The target is a DUF4476 domain-containing protein from a Bacteroidota bacterium, and the sequence shown may be one domain of it. The label DUF marks a domain of unknown function.

Target sequence: MRGAWMLLVMGSLWGQSCIVASMSEVEFNYFRMEVASQSIESSRIALLKAVLPEHCLSAAQLRDLLWTLDYESSRVEVLRFAADRVYNPATLHEILEPLFTTESGKREFERWWEKWQKSRSKK

The site considered here is mostly helical. Val26, Phe31, Ala46, Leu47, Ala50 and Val51 give it a nonpolar character, Tyr30 adds a second aromatic ring, and Glu27, Glu34 and Glu54 supply negative charge. Ser42 and Ser43 also lie in helices, while Gln38 and His55 sit in loops.

The binder is a nanobody, a single antibody domain whose three variable loops, CDR1 to CDR3, usually do most of the binding. Residues are numbered sequentially along each chain as shown, not by an antibody scheme.

Starting nanobody: QVQLQESGGGLVQAGSSLRLACAATGSRIVVLIMGWYRQAPGKQRGMVAIIEADDSTDYADSVKGRFTISRDNAKNTVYLQMNSLKPEDTATYYCHAFIVRRAGFRFLSGDYWGQGTQVTVSS

Co-folded model of the target and the binder:
Amino acid sequence: MRGAWMLLVMGSLWGQSCIVASMSEVEFNYFRMEVASQSIESSRIALLKAVLPEHCLSAAQLRDLLWTLDYESSRVEVLRFAADRVYNPATLHEILEPLFTTESGKREFERWWEKWQKSRSKK
Amino acid sequence: QVQLQESGGGLVQAGSSLRLACAATGSRIVVLIMGWYRQAPGKQRGMVAIIEADDSTDYADSVKGRFTISRDNAKNTVYLQMNSLKPEDTATYYCHAFIVRRAGFRFLSGDYWGQGTQVTVSS
Repeated sequence: MRGAWMLLVMGSLWGQSCIVASMSEVEFNYFRMEVASQSIESSRIALLKAVLPEHCLSAAQLRDLLWTLDYESSRVEVLRFAADRVYNPATLHEILEPLFTTESGKREFERWWEKWQKSRSKK
Repeated sequence: QVQLQESGGGLVQAGSSLRLACAATGSRIVVLIMGWYRQAPGKQRGMVAIIEADDSTDYADSVKGRFTISRDNAKNTVYLQMNSLKPEDTATYYCHAFIVRRAGFRFLSGDYWGQGTQVTVSS
């Protein structure tokens, strides 16, 4: 049972490459609106944490979700668990860079990018 | 719809232990955050302990080391183990949950509260 559970989890989400966005445009727009409708940043982050690991995203979709967050530190926090779900990662730096305008936000984003690129090359 | 049911309160002597439970029920729900809040007469409701889907926890300073929050994902149930109870812990304890529900293409999130369970600690 545990081995079968592990394979199902890894086979469905973990360890599989994303090749296409897994939400339709309609489904994505409803999800983005639900995240944006939360009045508290921690609630926005909690929704993203619960939903994103089960889906594949385009870089543009991730950008649009990060735009719903008020703080650049929150945007980096979400990147730590969501970036591996992006099927077109080559464009990710260019598409996400405009989300970071403060000096500290730019530093955190570039630090995350460097670390994340190293982890991807080892896979 | 979503329902929260608390149990486990009561009247105990100082130094005793109690275990509170709160079960969330509903169709096609994902519980993102669960926690316990308490309110004594004449005071504001305050956070006691919270636990997120990734098992990260946070506690009020007044209960650290004495109270432990845990959860059983199979039952959508959160527990509060309250050790070394003091008269100052006397309050109505409320379960809280932040829950997302799927309805077709929509993600519907919300905060839910239990009815409260009384904990009374006599000296």

All structures and binding effects below are computed inferences; none has been measured. The starting nanobody has no modelled pose that can be trusted, so what its side chains touch is unknown. It serves as the first baseline, and each variant is compared with the baseline of the moment.

The first variant carries three CDR3 swaps, F98I, V100L and F107H. No reliable contact can be assigned to the original Phe98, Val100 or Phe107. In comparison to the baseline, the binder carrying them shows a predicted loss of affinity for the target, and the baseline stands. The new residues have no dependable contacts either. One possible reason is that histidine is smaller and more polar than phenylalanine, and so offers less nonpolar surface at 107.

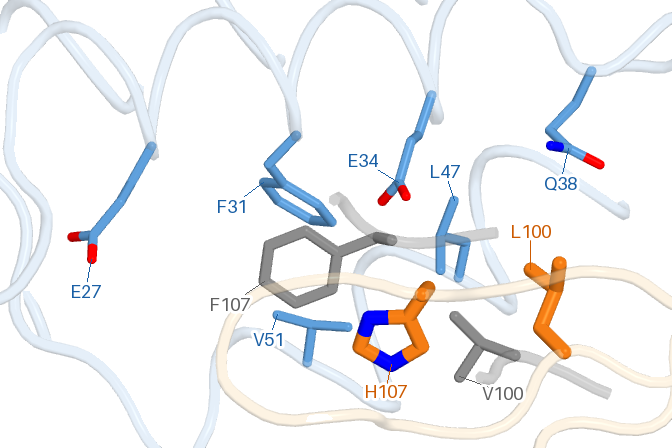
Modelled close-up of F107H and V100L, with the old side chains in gray, the new ones in orange, and target residues including Phe31, Leu47 and Val51 in blue. Throughout, dashed lines are the polar contacts of just the one model drawn; the text goes by what most predictions agree on, which may be fewer bonds.

The next variant combines F105I, F107I and S109H, again in CDR3, where the old residues have no assignable partners. With these swaps in place, the binder is predicted to underperform the baseline, which is kept. The pose remains uncertain, so no new contact can be named. The two isoleucines stay nonpolar but remove two aromatic rings, which may be part of the cost.

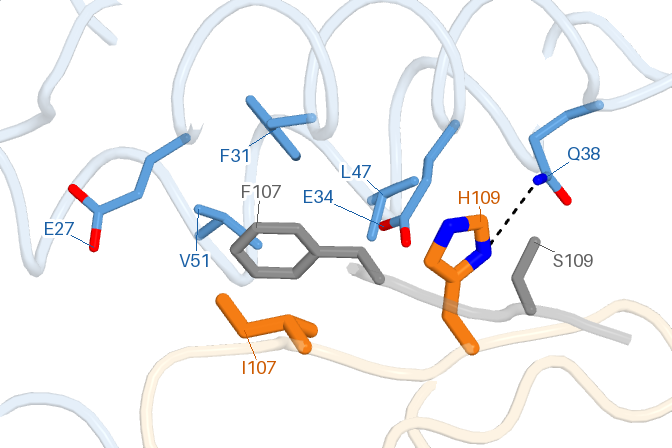
Modelled close-up of S109H and F107I, with Phe31, Glu34 and Leu47 among the target residues drawn.

F98L, L108Y and S109Y come next, all in CDR3 and all replacing residues whose contacts are unresolved. With them in place, the binder plausibly binds the target worse, by prediction, and the swaps are not carried forward. The new side chains are no better placed in the model. A large tyrosine ring where a small serine stood may crowd the loop at 109, though the other two swaps could equally be at fault.

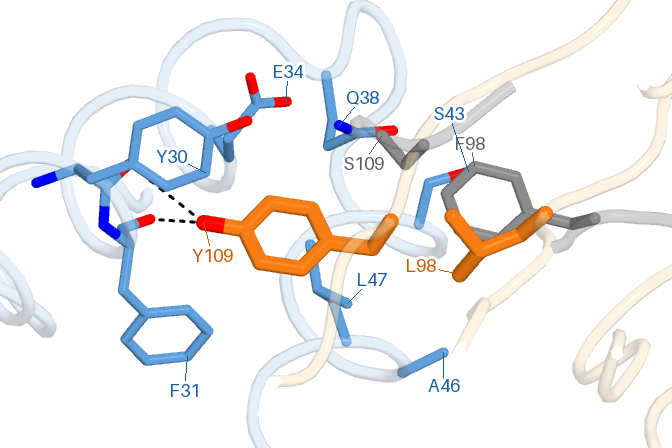
Modelled close-up of S109Y and F98L, with Tyr30, Ser43 and Leu47 among the target residues drawn.

The following variant joins L32M in CDR1 to F98L and S109N in CDR3. What Leu32, Phe98 and Ser109 touch beforehand is not known. The predicted outcome of the three swaps is a loss of binding to the target, and the baseline is unchanged. No trustworthy contacts appear. Asparagine is larger than serine and still polar, which may not suit position 109, but the model does not show which swap matters.

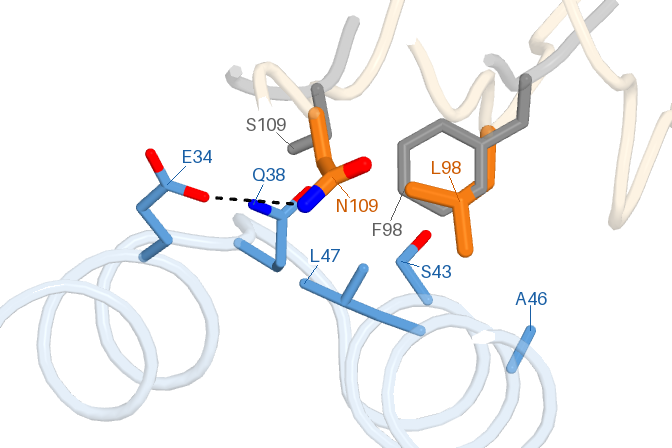
Modelled close-up of S109N and F98L, with Gln38, Ala46 and Leu47 among the target residues drawn.

Attention moves to CDR1 and CDR2 with R28G and S56D. Neither Arg28 nor Ser56 has an established contact. With this pair, the overall complex seems, by prediction, about as tightly bound as before, so the baseline is retained. The contacts of Gly28 and Asp56 are also unresolved. One swap removes a positive charge and the other adds a negative one, so the flat result may mean that neither position matters much to binding.

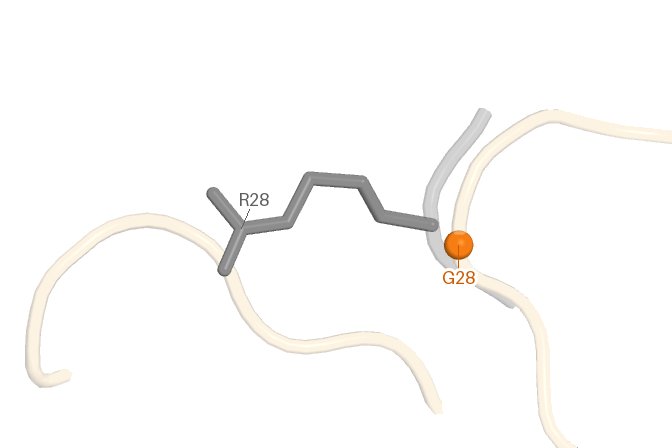
Modelled close-up of R28G, where no target residue is close enough to be drawn.

V100A and S109E return to CDR3, where Val100 and Ser109 still lack assignable contacts. In comparison to the baseline, the binder carrying both shows a predicted loss of affinity for the target, and it is set aside. Neither new residue gains a reliable partner. Glutamate brings a full charge to position 109, which is costly if that position faces nonpolar surface, while alanine trims the side chain at 100.

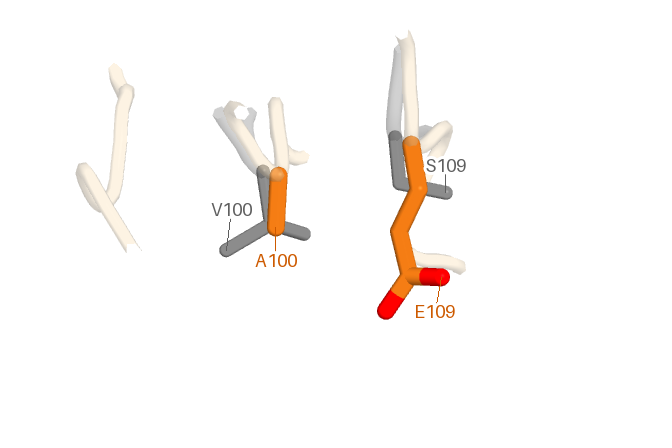
Modelled close-up of S109E and V100A, with the old binder laid onto the new pose and no target residue close enough to be drawn.

The next variant pairs F105W with R106D, neighbours in CDR3 whose original contacts are unknown. With both in place, the binder is predicted to underperform the baseline, which stays as it was. The new contacts remain unresolved. Aspartate reverses the charge at 106, and a negative side chain may be repelled by a site that already holds several glutamates. Whether the larger tryptophan also hurts cannot be separated out.

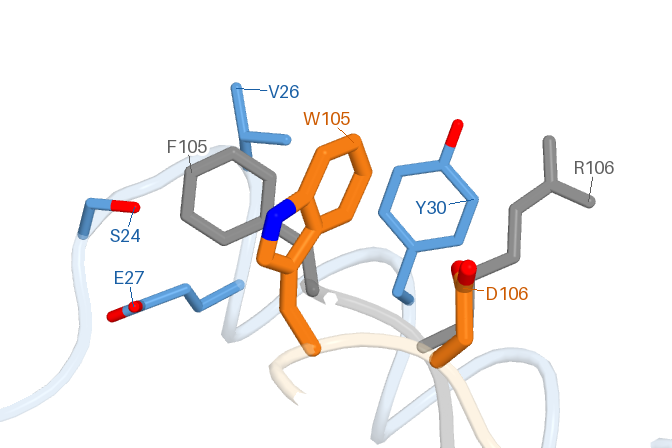
Modelled close-up of F105W and R106D, with Ser24, Val26, Glu27 and Tyr30 of the target drawn.

Two CDR1 swaps, L32P and I33F, are then combined with S109Y in CDR3. None of the three original residues has a known partner. With the trio in place, the binder plausibly binds the target worse, again by prediction, and the baseline holds. No dependable contact emerges. Proline restricts the backbone, so L32P may disturb the shape of CDR1, but tyrosine at 109 has now accompanied two losses and is an equally good suspect.

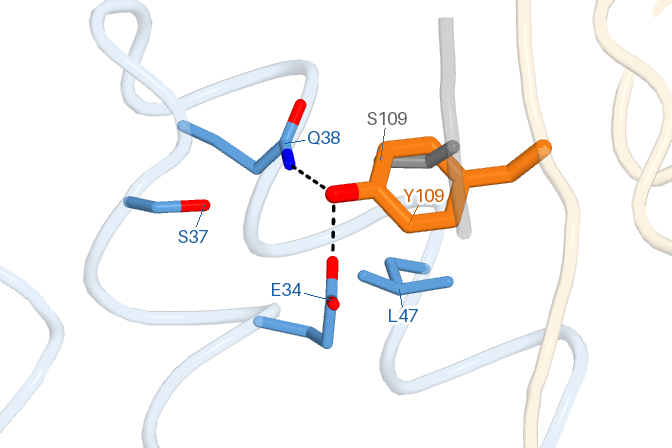
Modelled close-up of S109Y, with Glu34, Ser37, Gln38 and Leu47 of the target drawn.

I33R, F98L and S109L form the next set, one in CDR1 and two in CDR3. The contacts of Ile33, Phe98 and Ser109 are still undetermined. The predicted outcome is no real change in binding to the target, and the baseline is not replaced. The new residues have no reliable contacts, so the result goes unexplained. It does show that F98L, present in two earlier losses, need not bring a loss in every combination.

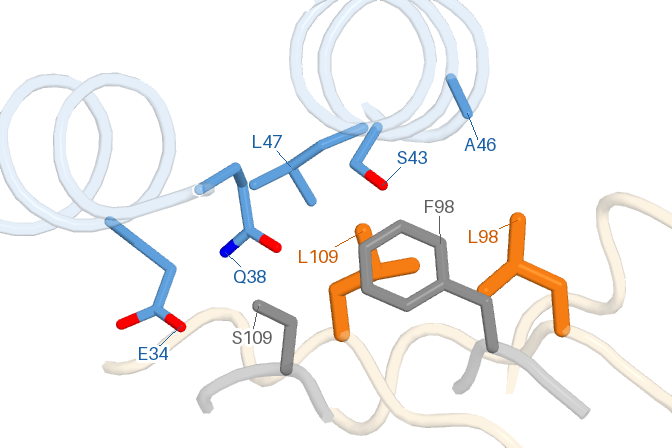
Modelled close-up of S109L and F98L, with Glu34, Ser43 and Leu47 among the target residues drawn.

One swap in each loop follows: L32Y in CDR1, D54N in CDR2 and F107L in CDR3. The original side chains have no contacts that can be trusted. With these swaps, the overall complex seems more loosely bound, according to the prediction, and the baseline remains. The replacements are equally unplaced. Leucine keeps position 107 nonpolar but loses the ring, as isoleucine did earlier, which may contribute.

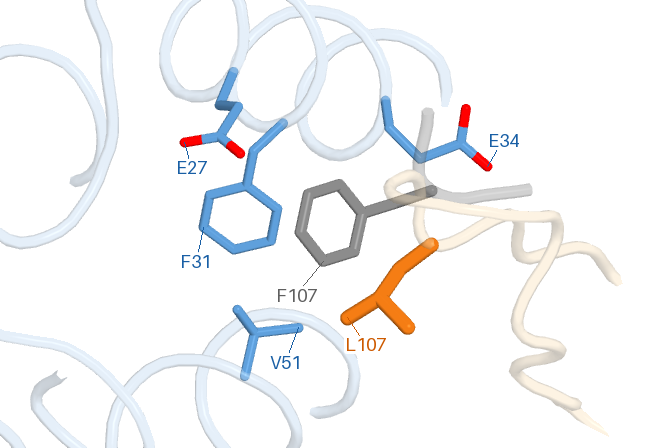
Modelled close-up of F107L, with Glu27, Phe31, Glu34 and Val51 of the target drawn.

F105N and F107N replace two CDR3 phenylalanines, neither with a known contact, by asparagine. In comparison to the baseline, the binder carrying them shows a predicted loss of affinity for the target, so neither is kept. The asparagines have no settled contacts. Both swaps exchange a large nonpolar ring for a small polar group, a poor match for a site with this much nonpolar surface.

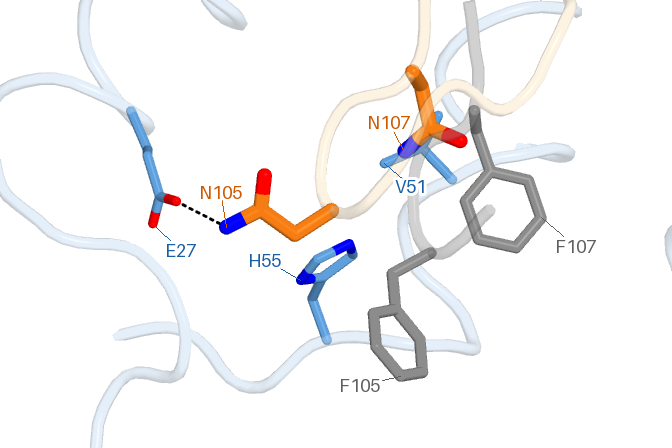
Modelled close-up of F107N and F105N, with the old binder laid onto the new pose and Glu27, Val51 and His55 of the target drawn.

L108P and S109N sit side by side in CDR3, and the partners of Leu108 and Ser109 are undefined. With both in place, the binder is predicted to underperform the baseline, which is carried on unaltered. The new contacts are undefined too. Proline may stiffen the loop in an unhelpful shape, while asparagine at 109 again accompanies a loss. The two effects cannot be told apart.

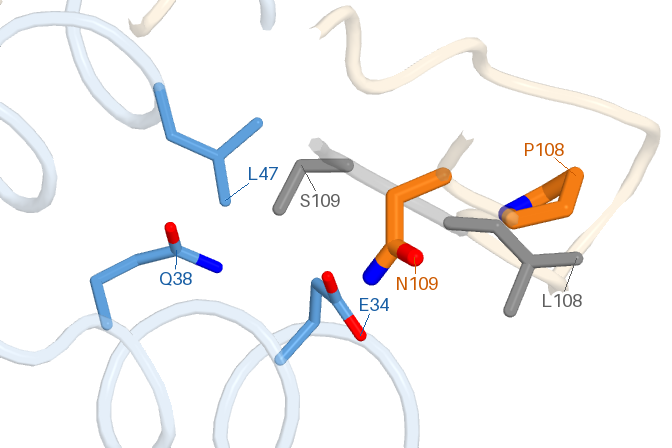
Modelled close-up of S109N and L108P, with Glu34, Gln38 and Leu47 of the target drawn.

The next variant makes F105V, F107M and S109Y together in CDR3, with the old contacts still unassigned. With these in place, the binder plausibly binds the target worse, as computed, and the baseline stays. The model gives no firm position for the new side chains. Valine and methionine are nonpolar, so the loss of two aromatic rings is a possible cause, alongside the bulk of Tyr109.

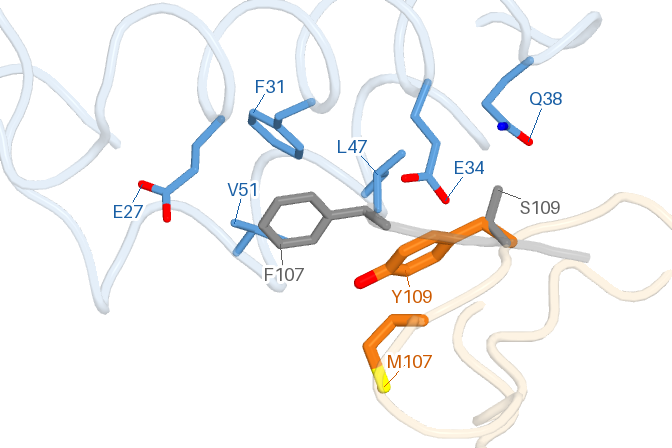
Modelled close-up of S109Y and F107M, with Phe31, Leu47 and Val51 among the target residues drawn.

F105I, F107D and S109R alter the same three positions, whose original contacts are no clearer. The predicted outcome is a loss of binding to the target, and the swaps are dropped. No new contact can be relied on. Aspartate puts a negative charge where a nonpolar ring stood, which probably suits this nonpolar, acidic site badly. Arginine at 109 does not rescue the combination, despite the glutamates nearby.

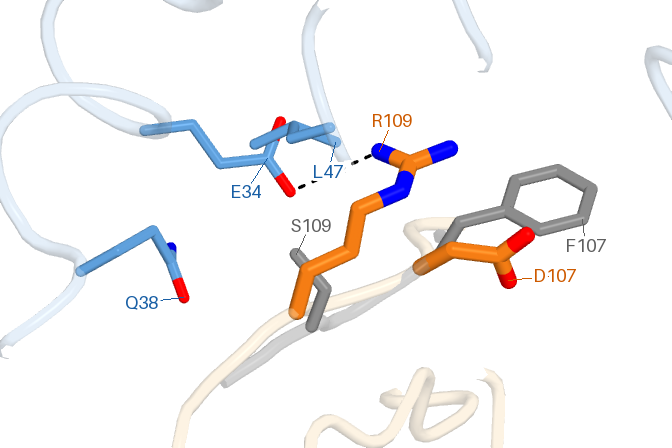
Modelled close-up of S109R and F107D, with the old binder laid onto the new pose and Glu34, Gln38 and Leu47 of the target drawn.

L32F in CDR1 is next joined to R106L and S109K in CDR3. Leu32, Arg106 and Ser109 have no established contacts. With this set, the overall complex seems more loosely bound, by prediction, and the baseline is maintained. The new residues cannot be placed reliably. Lysine is long and charged, and like glutamate and arginine before it, it may fit poorly at 109.

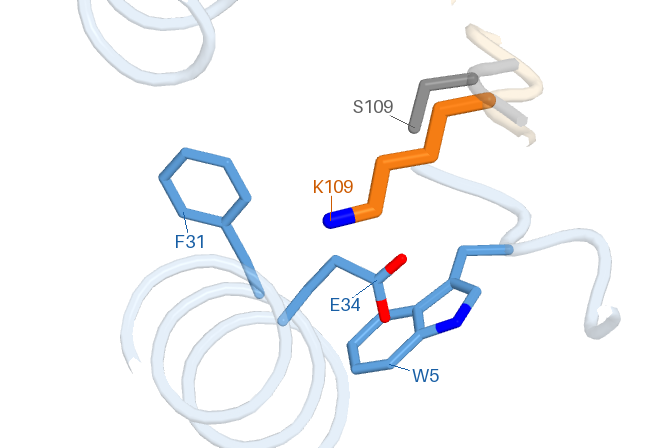
Modelled close-up of S109K, with the old binder laid onto the new pose and Trp5, Phe31 and Glu34 of the target drawn.

R106L appears again, now with S109A alone. In the baseline, neither Arg106 nor Ser109 has a contact that can be trusted. In comparison to that baseline, the binder carrying the pair shows a large predicted gain in affinity for the target, and both swaps are carried forward. The model now offers a pose with definite contacts: Leu106 lies against the target's Tyr30, and Ala109 rests on Leu47 while its backbone hydrogen-bonds to Glu34. Small and nonpolar, alanine probably suits the spot beside Leu47, and leucine likewise suits the tyrosine ring. The pair was not split, so the credit is shared.

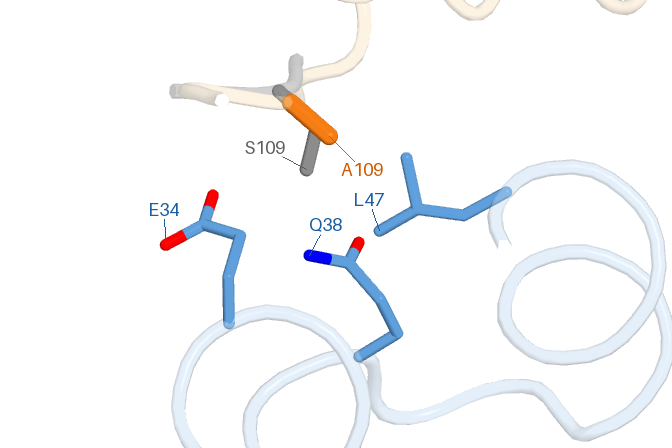
Modelled close-up of S109A, with Glu34, Gln38 and Leu47 of the target drawn.

Against this new baseline, the next variant makes R102S and A109S, which restores the original serine at 109. Arg102 has no steady contact in the baseline model, whereas Ala109 touches Leu47 and hydrogen-bonds to Glu34 through its backbone. With both swaps in place, the binder is predicted to underperform the baseline by a wide margin, so Arg102 and Ala109 are kept. The pose is no longer reliable, and the contacts of Ala109 can no longer be counted on. Serine is about as small as alanine but more polar, which may weaken the fit against Leu47. The loss of a positive charge at 102 may matter as well.

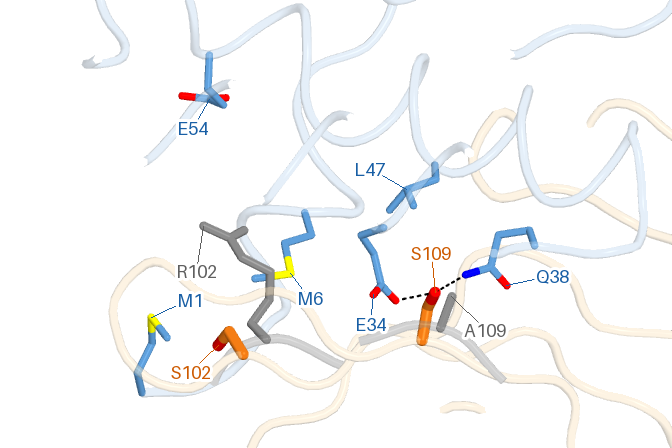
Modelled close-up of A109S and R102S, with Glu34, Leu47 and Glu54 among the target residues drawn.

The following variant brings together V30R in CDR1, E52N in CDR2 and F107Y in CDR3. In the baseline, Val30 and Glu52 make no steady contact, while Phe107 lies against the target's Phe31 and Val51. With the three swaps in place, the binder plausibly binds the target much better, by prediction, and all three are carried forward. The side chain of Arg30 now forms a salt bridge with Glu54, hydrogen-bonds to the backbone of Ala50 and rests against that residue. Tyr107 keeps its contacts with Phe31 and Val51 and adds a hydrogen bond to His55. Asn52 still touches nothing steadily. The likely reason is that arginine answers a negative charge, while tyrosine keeps the ring and adds a polar group, though the swaps were not tested apart.

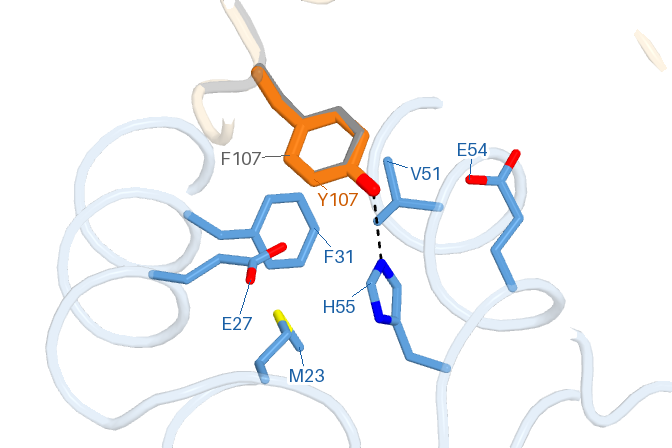
Modelled close-up of F107Y, with Phe31, Val51 and His55 among the target residues drawn.

This last variant is the best design overall. It differs from the starting nanobody by V30R, E52N, R106L, F107Y and S109A, and its predicted binding is far better.

Final nanobody: QVQLQESGGGLVQAGSSLRLACAATGSRIRVLIMGWYRQAPGKQRGMVAIINADDSTDYADSVKGRFTISRDNAKNTVYLQMNSLKPEDTATYYCHAFIVRRAGFLYLAGDYWGQGTQVTVSS

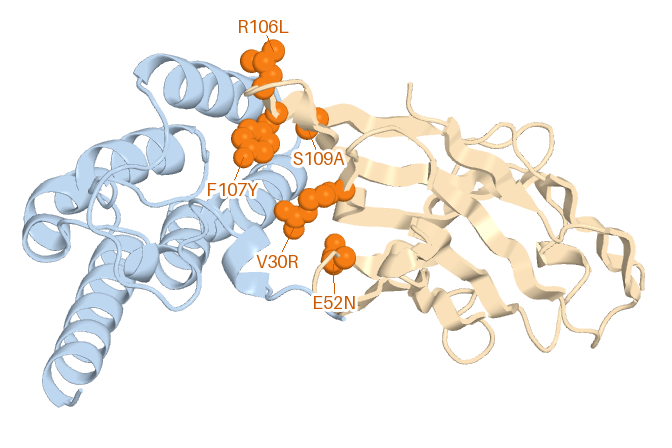
The whole modelled final complex, with the target in pale blue, the binder in pale orange, and the side chains that differ from the start as orange spheres.

Taken together, the predictions favor a binder that covers the nonpolar helical surface with CDR1 and CDR3 and meets the surrounding glutamates with a few well-placed positive charges. In the final model, Leu32 lies against Ala46, Leu47 and Ala50, and Ile33 against Ala46. All four replacements tried at 32 came in losing combinations, which leans towards keeping leucine. Position 33 is less clear, since arginine there was part of a neutral result. Arg30 and Arg102 pair with Glu54 and Glu27 respectively, so a long, positively charged side chain is favored at both.

In CDR3, position 107 appears to want a full aromatic ring, best as tyrosine, which reaches Phe31, Val51 and His55. Phe105 covers Val26, Glu27 and Tyr30, and every replacement tried there accompanied a loss. Phe98 touches Gln38 and Ser43, but its need for a ring is uncertain, because leucine appeared in both losing and neutral sets. Val100 meets Leu47, and neither a larger leucine nor a smaller alanine came with a gain. Leucine at 106 suits Tyr30, yet it also featured in one losing set, so it is not sufficient alone. At 109, small, nonpolar alanine is favored beside Leu47.

The predictions advise against charged or bulky polar side chains at 109, aspartate at 106, and polar or ringless replacements at 107. Proline at 32 or 108 is also best avoided. Most of these cautions come from swaps made together, so each is a leaning and not a rule.